# An antibody Fv against an ASCH domain-containing protein from Cytophagales

Target sequence: MATNKNRVKKYIAESINLEDIYYESILSKTKTTTIRIGYVIFNDITTNLTFNSKPTIKAIIKKLDYSKTFRALDKNDAVNDGYESVDKLKNDLKKYYPDIEDDSPLTIITFLPL

Starting Fv, numbered sequentially along each chain: VH: QVQLTESGPGLVAPSQSLSITCTVSGFSLDYSRIHWVRQPPGKGLEWLVVIKWDDDEFYNSALKSRLSISKDNSKSQVFLKMNSLQTDDTAMYYCARGDSMKYWGQGTTLTVSS VL: DIELTQSPATLSVTPGDSVSLSCRASQSIGDELHWYQQKSHESPRLLIKYATELISGIPSRFSGSGSGTDFTLSINSVETEDFGMYFCQQSKSEIRTFGGGTKLEIK

Co-folded model of the target and the binder:
Amino acid sequence: MATNKNRVKKYIAESINLEDIYYESILSKTKTTTIRIGYVIFNDITTNLTFNSKPTIKAIIKKLDYSKTFRALDKNDAVNDGYESVDKLKNDLKKYYPDIEDDSPLTIITFLPL
Amino acid sequence: QVQLTESGPGLVAPSQSLSITCTVSGFSLDYSRIHWVRQPPGKGLEWLVVIKWDDDEFYNSALKSRLSISKDNSKSQVFLKMNSLQTDDTAMYYCARGDSMKYWGQGTTLTVSS
Amino acid sequence: DIELTQSPATLSVTPGDSVSLSCRASQSIGDELHWYQQKSHESPRLLIKYATELISGIPSRFSGSGSGTDFTLSINSVETEDFGMYFCQQSKSEIRTFGGGTKLEIK
């Protein structure tokens, strides 16, 4: 549940839910980030990476980057998220967030599996 | 699908105040910027104000003393208020979404006349 | 505020002609310039975003070019449905501005 304690609405996440297709790339550390629309925060430095049909991975939250909008995503952001190009990353984000726009704010979450 | 719809009083006497509502659907105001733009009959487009996802507000410099903007995320509504109306405030009033304003409402006409 | 100057104010052409509409900014705005078409009694319609990016569903005869202060909207082989008003708009500042418009009309 998101709480609005100041001017910027922030969403407190209890865990990170991911599609099963990312499971192997997360374990191999070719995917070290996940990207959410808006401003996501965590209450703890650890969280669970959850999947539909794969085992839960406990992870450390290494970084929360609020500096990017959708248009500003670059090649490094795509590589860290497990994509070979920014175009492919952006196309997938549009599938998850059909109302995403060029100026939509993002949270880039860097995690480390334990 | 993204939709914006303006509603307002239509006809107002000089010196009165204007209140118009933009009702939106198909996207979240939590992650969007909404603009108000007006167009006097036979004239060009005049940008008035924006409210951002973080509630920051930016106003047309010439009109700032008479304008205010607000929103109610739970009702999916954005409100424009303008004080001290004059006959040259007669115009079509539009709301629009986005950095590049891809989505526009159909507009609502305001006539300021005695 | 960032001023946008559109020229010419009116452009009279025959269908089939190719035309260019100019928009000049009072200071550098990078690529933060957008083009709109407005036909009588309609809301503005976004054609080009960020100087050169054609919006899905807009005919390929429309194109945009430029950066910094000088921007151009080009229409290759004008069709009868293209007549109307054209506006540029900058998003470099949170305080947005529109150009004065160019009327494209039949000769």
């Amino acid at each position: 549940m998101a709480t609005n304690k100041n001017r910027v609405k922030k969403y407190i996440a209890e865990s990170i839910n991911l599609e099963d297709i990312y499971y192997e790339s997360i374990l191999s550390k070719t995917k070290t980030t996940t990207i959410r629309i808006g401003y996501v925060i965590f209450n703890d430095i650890t969280t669970n990476l959850t999947f539909n049909s794969k085992p839960t991975i406990k992870a450390i939250i290494k970084k929360l980057d609020y500096s990017k909008t959708f248009r500003a995503l670059d090649k490094n952001d795509a590589v860290n998220d497990g994509y070979e190009s920014v175009d492919k990353l952006k196309n997938d984000l549009k599938k998850y967030y059909p109302d995403i726009e060029d100026d939509s704010p993002l949270t880039i979450i860097t995690f480390l599996p334990l | 699908q993204v939709q914006l719809t303006e509603s307002g009083p239509g006809l107002v006497a000089p010196s009165q105040s204007l209140s118009i509502t933009c009702t939106v659907s198909g996207f979240s105001l939590d992650y969007s910027r909404i603009h108000w733009v007006r167009q006097p009959p036979g004239k060009g487009l005049e940008w008035l104000v924006v409210i951002k996802w973080d509630d920051d507000e930016f106003y047309n410099s010439a009109l700032k003393s008479r304008l205010s903007i607000s929103k109610d995320n739970s009702k999916s509504q954005v409100f424009l208020k303008m004080n001290s109306l004059q006959t040259d405030d007669t115009a079509m009033y539009y709301c629009a979404r986005g950095d590049s304003m891809k989505y526009w409402g159909q507009g609502t006409t305001l006539t300021v006349s005695s | 505020d960032i001023e946008l100057t559109q020229s010419p104010a009116t452009l009279s052409v025959t269908p089939g002609d190719s035309v260019s509409l100019s928009c000049r900014a009072s200071q550098s705005i990078g690529d933060e310039l957008h083009w709109y078409q407005q036909k009588s009694h309609e809301s503005p319609r976004l054609l080009i975003k960020y100087a050169t990016e054609l919006i899905s569903g807009i005919p390929s005869r429309f194109s945009g070019s430029g950066s910094g202060t000088d921007f151009t909207l080009s229409i290759n082989s004008v069709e009868t449905e293209d007549f109307g008003m054209y506006f540029c708009q900058q998003s470099k500042s949170e305080i947005r501005t529109f150009g004065g418009g160019t009327k494209l009309e039949i000769k």

All structures and binding outcomes here were computed, and none has been checked by experiment.

## The heavy-chain loops and the target's acidic stretch

In round 1, the model suggested that heavy-chain Y31V + R97W left affinity far lower than in the starting design. Y31 had rested against target I37 and P105, while R97 had formed a salt bridge with target E101 and a hydrogen bond to the backbone of target D99. Valine has less reach and tryptophan no charge, so either could have hurt, but the variant could not be placed reliably.

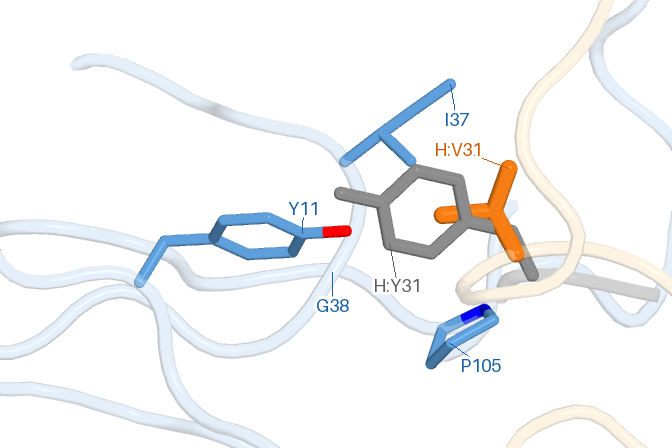
Heavy-chain Y31V near target Y11, I37, G38 and P105, with the old side chain gray, the new one orange and target residues blue. Here and below, any dashes link polar atoms that lie close in one sampled model; only those that persist from model to model count as bonds in the text.

Round 2 flagged heavy-chain R33L + Y103L with light-chain D31N as a large predicted affinity loss. Heavy-chain R33 had paired with target D103 and light-chain D31 with target R71, whereas heavy-chain Y103 had only grazed target E101. No dependable complex emerged, plausibly because those salt bridges could no longer form.

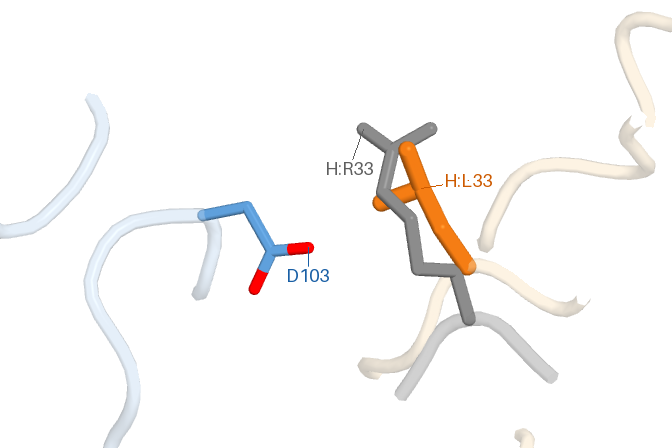
Heavy-chain R33L beside target D103.

Heavy-chain S28A + G98R, in round 3, was judged likely to be very detrimental to binding. S28 had brushed target D99 and G98 had brushed target D103, contacts too faint to explain the result. Arginine may have crowded CDR-H3, but the variant's placement was too uncertain to tell.

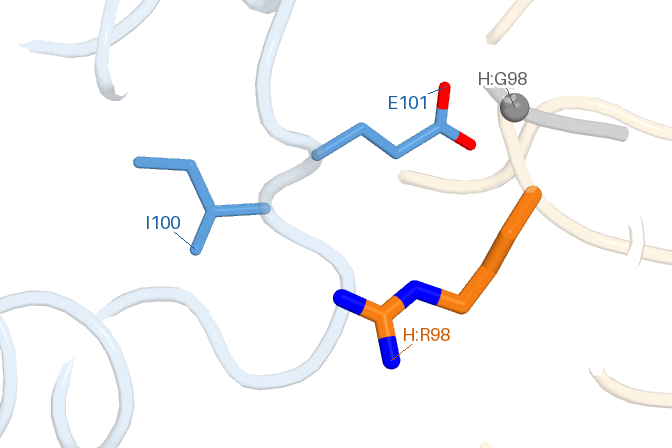
Heavy-chain G98R with target I100 and E101.

## CDR-L2 and the aromatic contacts

In round 4, the model put affinity with heavy-chain E57K + light-chain Y50W higher than before, and this became the parent sequence. The tryptophan lay against target R71 and D102, as the tyrosine had, and added a hydrogen bond to D102. Heavy-chain D99 gained a backbone hydrogen bond to target D103, and heavy-chain Y103 settled against target E101. A broad indole suits an arginine neighbor, but E57K, despite making no stable contact, could also have helped by reducing negative charge.

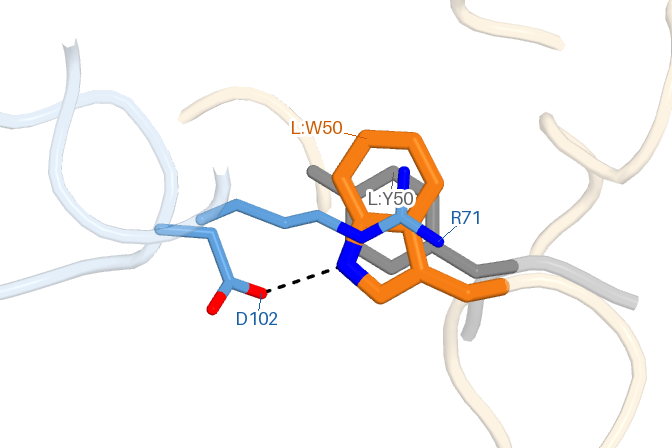
Light-chain Y50W with target R71 and D102.

The flag on round 5, heavy-chain F27N + Y103K with light-chain W50E, was a steep predicted drop in affinity. These aromatic rings had leaned on target D99, E101 and D102, respectively, and the model found no convincing arrangement without them. Besides the lost surface, glutamate next to target D102 would probably be repelled.

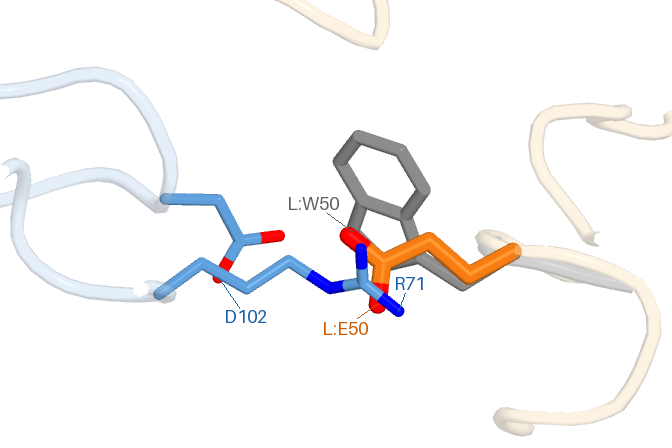
Light-chain W50E, laid onto the earlier design's pose, with target R71 and D102.

Round 6, heavy-chain W53F + D99Y with light-chain W50Y, was expected to weaken binding greatly. Heavy-chain F53 still met target Y39 and P105 but, lacking the indole NH, lost the hydrogen bond to Y39. Heavy-chain Y99 lost the backbone bond to target D103, and CDR-H1 contacts with target K9, Y11 and D99 also went. The restored light-chain tyrosine hydrogen-bonded to target D102, so that bond did not require tryptophan.

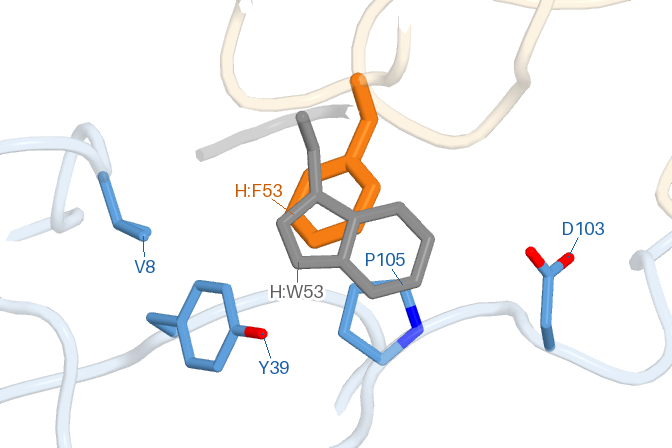
Heavy-chain W53F among target V8, Y39, D103 and P105.

For round 7, the model suggested that heavy-chain Y31F + W53Y + D99F lowered affinity. In the parent sequence Y31 hydrogen-bonded to target D99; without the hydroxyl, the ring contacted target Y11 and I37. Y53 kept target P105 but lost Y39, and F99 lost the backbone bond to target D103. Light-chain E53 gained a salt bridge to target R71, yet aromatic character alone seemed unable to preserve the heavy-chain fit.

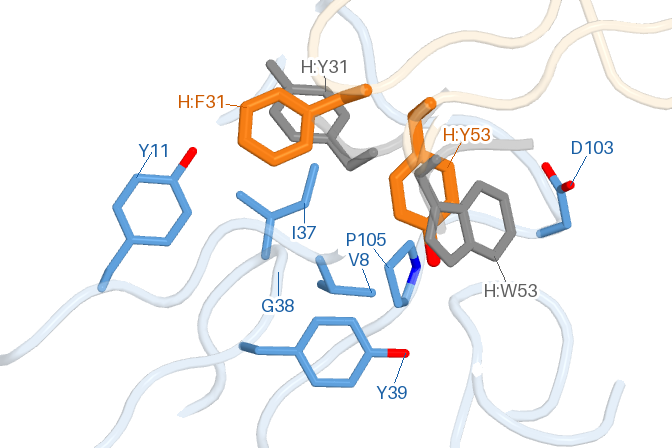
Heavy-chain Y31F + W53Y with target residues including Y11, I37, Y39 and P105.

## The salt bridges and CDR-H1

Round 8 flagged heavy-chain G26S + K102R with light-chain K49E as a major loss of predicted affinity. Heavy-chain G26 had only skimmed target D99 and K102 had no regular partner, but light-chain K49, a framework residue, had formed a salt bridge with target D102. Reversing that charge was the likeliest cause, though no trustworthy structure was available to check it.

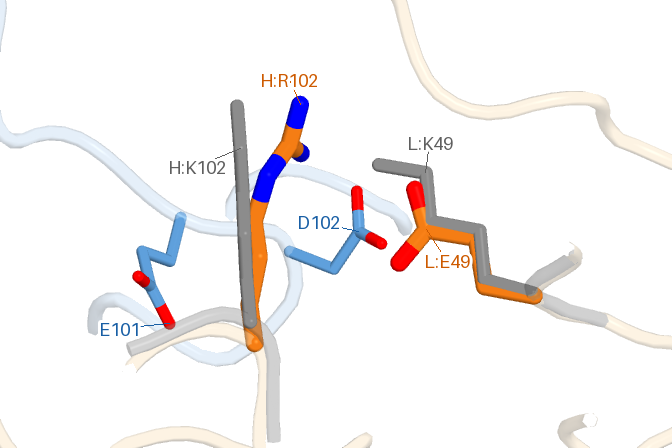
Light-chain K49E + heavy-chain K102R, laid onto the earlier design's pose, with target E101 and D102.

Heavy-chain R33N + R97Y, in round 9, was predicted to be strongly detrimental to binding. N33 hydrogen-bonded to target D103, and Y97 retained both the bond to the target D99 backbone and contact with target E101. The salt bridges were gone, however, and heavy-chain W53 parted from target Y39. Neutral donors appeared to be poor substitutes for positive charge against this acidic loop.

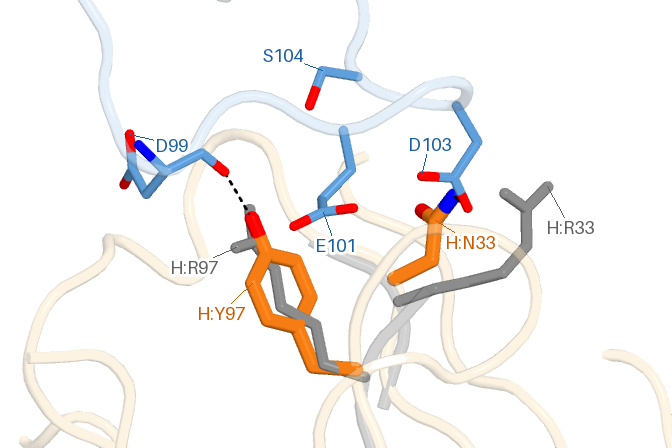
Heavy-chain R33N + R97Y with target D99, E101, D103 and S104.

In round 10, the model indicated that heavy-chain D30N + Y31G left affinity much lower. D30 had contacted target K9 and hydrogen-bonded to Y11, while Y31 had spanned target I37, D99 and P105. The binding geometry became uncertain, perhaps because glycine removed that bridging ring while asparagine removed a charge that complemented target K9.

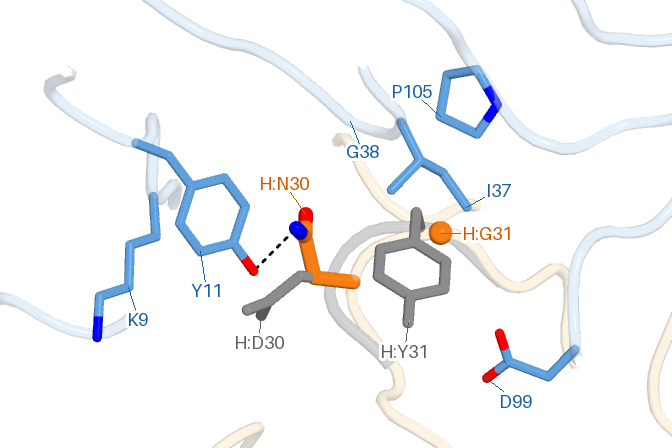
Heavy-chain D30N + Y31G with target K9, Y11, I37, G38, D99 and P105.

Round 11 flagged heavy-chain R33K + I34V + Y103R as a predicted affinity gain, and all three entered the parent sequence. K33 preserved the salt bridge to target D103, position 34 still made no lasting target contact, and R103 gave up the tyrosine's contact with target E101. These contacts did not explain the gain, although extra positive charge near the acidic loop may have contributed.

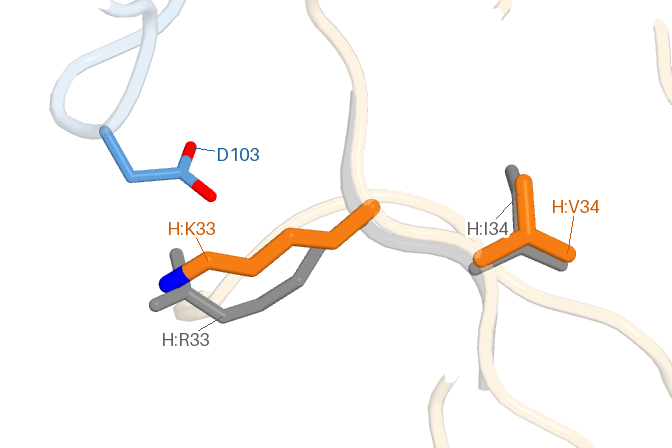
Heavy-chain R33K + I34V with target D103.

## The target's Y39 patch and the interface rim

Heavy-chain Y31M + D99W, in round 12, was judged likely to impair binding severely. M31 lay against target Y11, I37 and G38 but lost P105 and the hydrogen bond to target D99. W99 covered target D102 and D103 without the backbone bond, and hydrogen bonds to target Y11 and Y39 disappeared too. Removing the like-charge pairing of heavy-chain D99 with target D103 apparently did not make up for this.

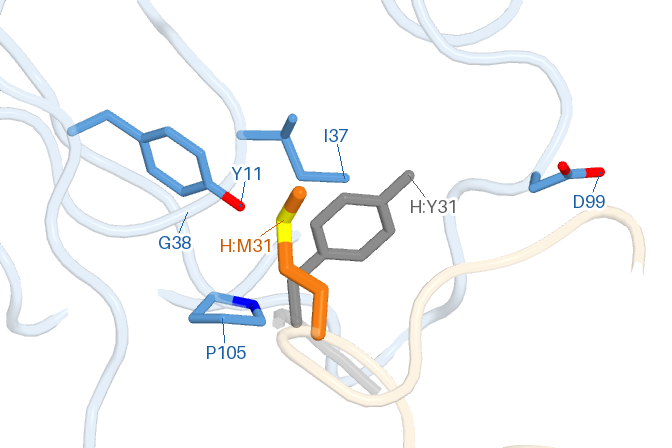
Heavy-chain Y31M with target Y11, I37, G38, D99 and P105.

In round 13, the model suggested that heavy-chain D54L + light-chain D31G reduced affinity sharply. Heavy-chain D54 had been just within reach of target R7 and V8, whereas leucine met target Y39. Light-chain G31 abandoned the salt bridge to target R71, although light-chain E53 formed one instead. Losing acidic groups near the target's arginines may have outweighed the new hydrophobic contact.

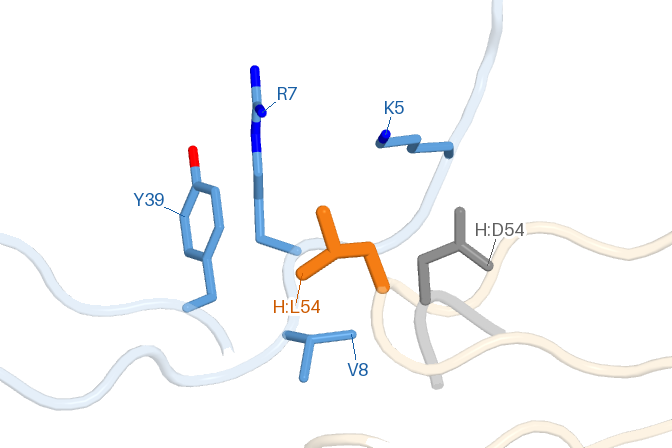
Heavy-chain D54L with target K5, R7, V8 and Y39.

The flag on round 14, heavy-chain D30Y with light-chain D31R + W50R, was a large fall in computed affinity. Heavy-chain D30 had engaged target K9 and Y11, and both light-chain residues had contacted target R71. No reliable docking resulted; the new arginines could have repelled R71, and tyrosine may have been too bulky.

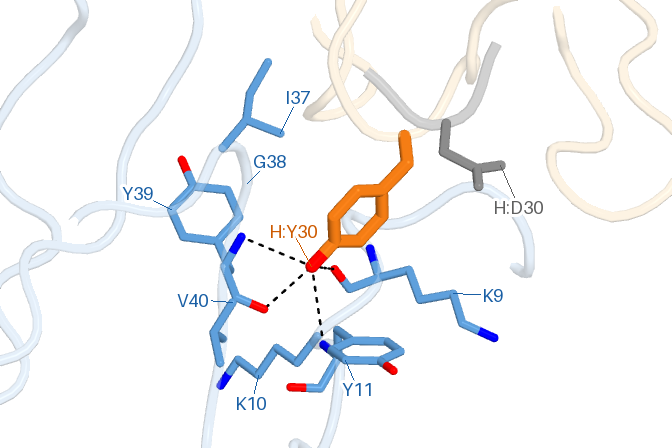
Heavy-chain D30Y with target residues including K9, Y11, I37 and Y39.

Round 15, heavy-chain W53Q + R97M, was expected to be highly detrimental to binding. Q53 exchanged target Y39 and P105 for hydrogen bonds to target D103. M97 scarcely reached target E101, where arginine had bridged both target D99 and E101. Heavy-chain K33 also lost its salt bridge, so the new polar contacts seemed a poor trade.

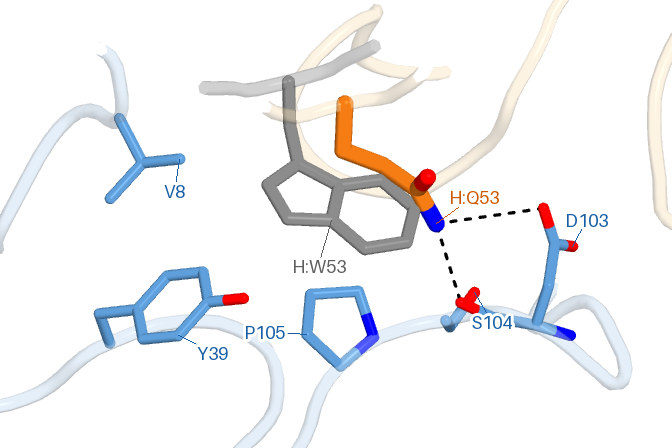
Heavy-chain W53Q with target V8, Y39, D103, S104 and P105.

In round 16, the model suggested that heavy-chain G26K + K102A raised affinity, and both mutations were kept. K26 only grazed target D99, as glycine had, and A102 came faintly into contact with target E101. Light-chain E53 gained a salt bridge to target R71, but that had also appeared in poorer variants, so the contacts left the improvement unexplained.

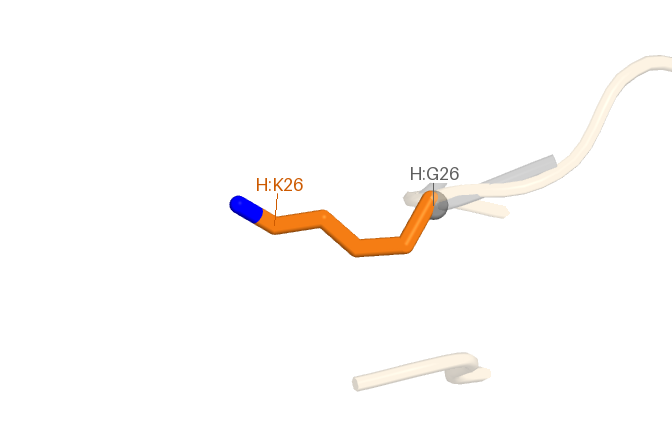
Heavy-chain G26K, with no target residue close enough to be drawn.

## The whole interface

The best design came from round 16 and carried heavy-chain G26K + R33K + I34V + E57K + K102A + Y103R with light-chain Y50W. It was predicted to bind far better than the starting design, with a confidently modelled interface.

Final sequence: VH: QVQLTESGPGLVAPSQSLSITCTVSKFSLDYSKVHWVRQPPGKGLEWLVVIKWDDDKFYNSALKSRLSISKDNSKSQVFLKMNSLQTDDTAMYYCARGDSMARWGQGTTLTVSS VL: DIELTQSPATLSVTPGDSVSLSCRASQSIGDELHWYQQKSHESPRLLIKWATELISGIPSRFSGSGSGTDFTLSINSVETEDFGMYFCQQSKSEIRTFGGGTKLEIK

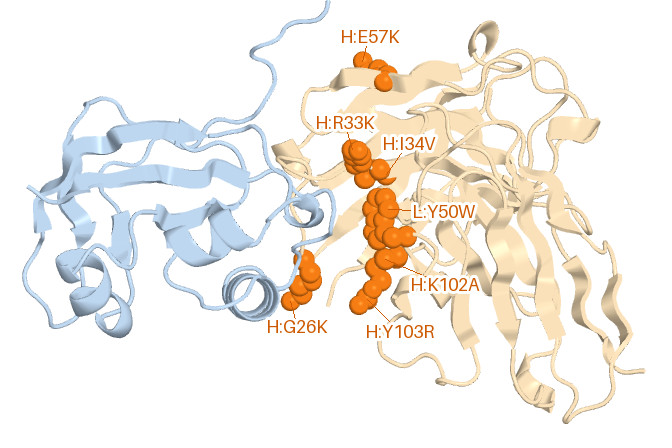
The final complex, with the target pale blue, the binder pale orange and side chains that differ from the start as orange spheres.

The predictions favored positive charges facing the target's acidic loop: heavy-chain R97 against target E101, lysine or arginine at heavy-chain 33 against target D103, and light-chain K49 against target D102. They favored acidic partners for the basic flanks, with light-chain D31 and E53 at target R71, heavy-chain D55 at target R7, and heavy-chain D30 by target K9 and Y11.

They also favored aromatic side chains able to donate hydrogen bonds: heavy-chain Y31 between target I37, P105 and D99, heavy-chain W53 on target Y39 and P105, and light-chain W50 over target R71 and D102. They argued against neutralizing or reversing the paired charges, stripping those rings or their donors, and putting aromatic bulk at heavy-chain 99. Because every round combined mutations, these preferences for individual positions remain inferences.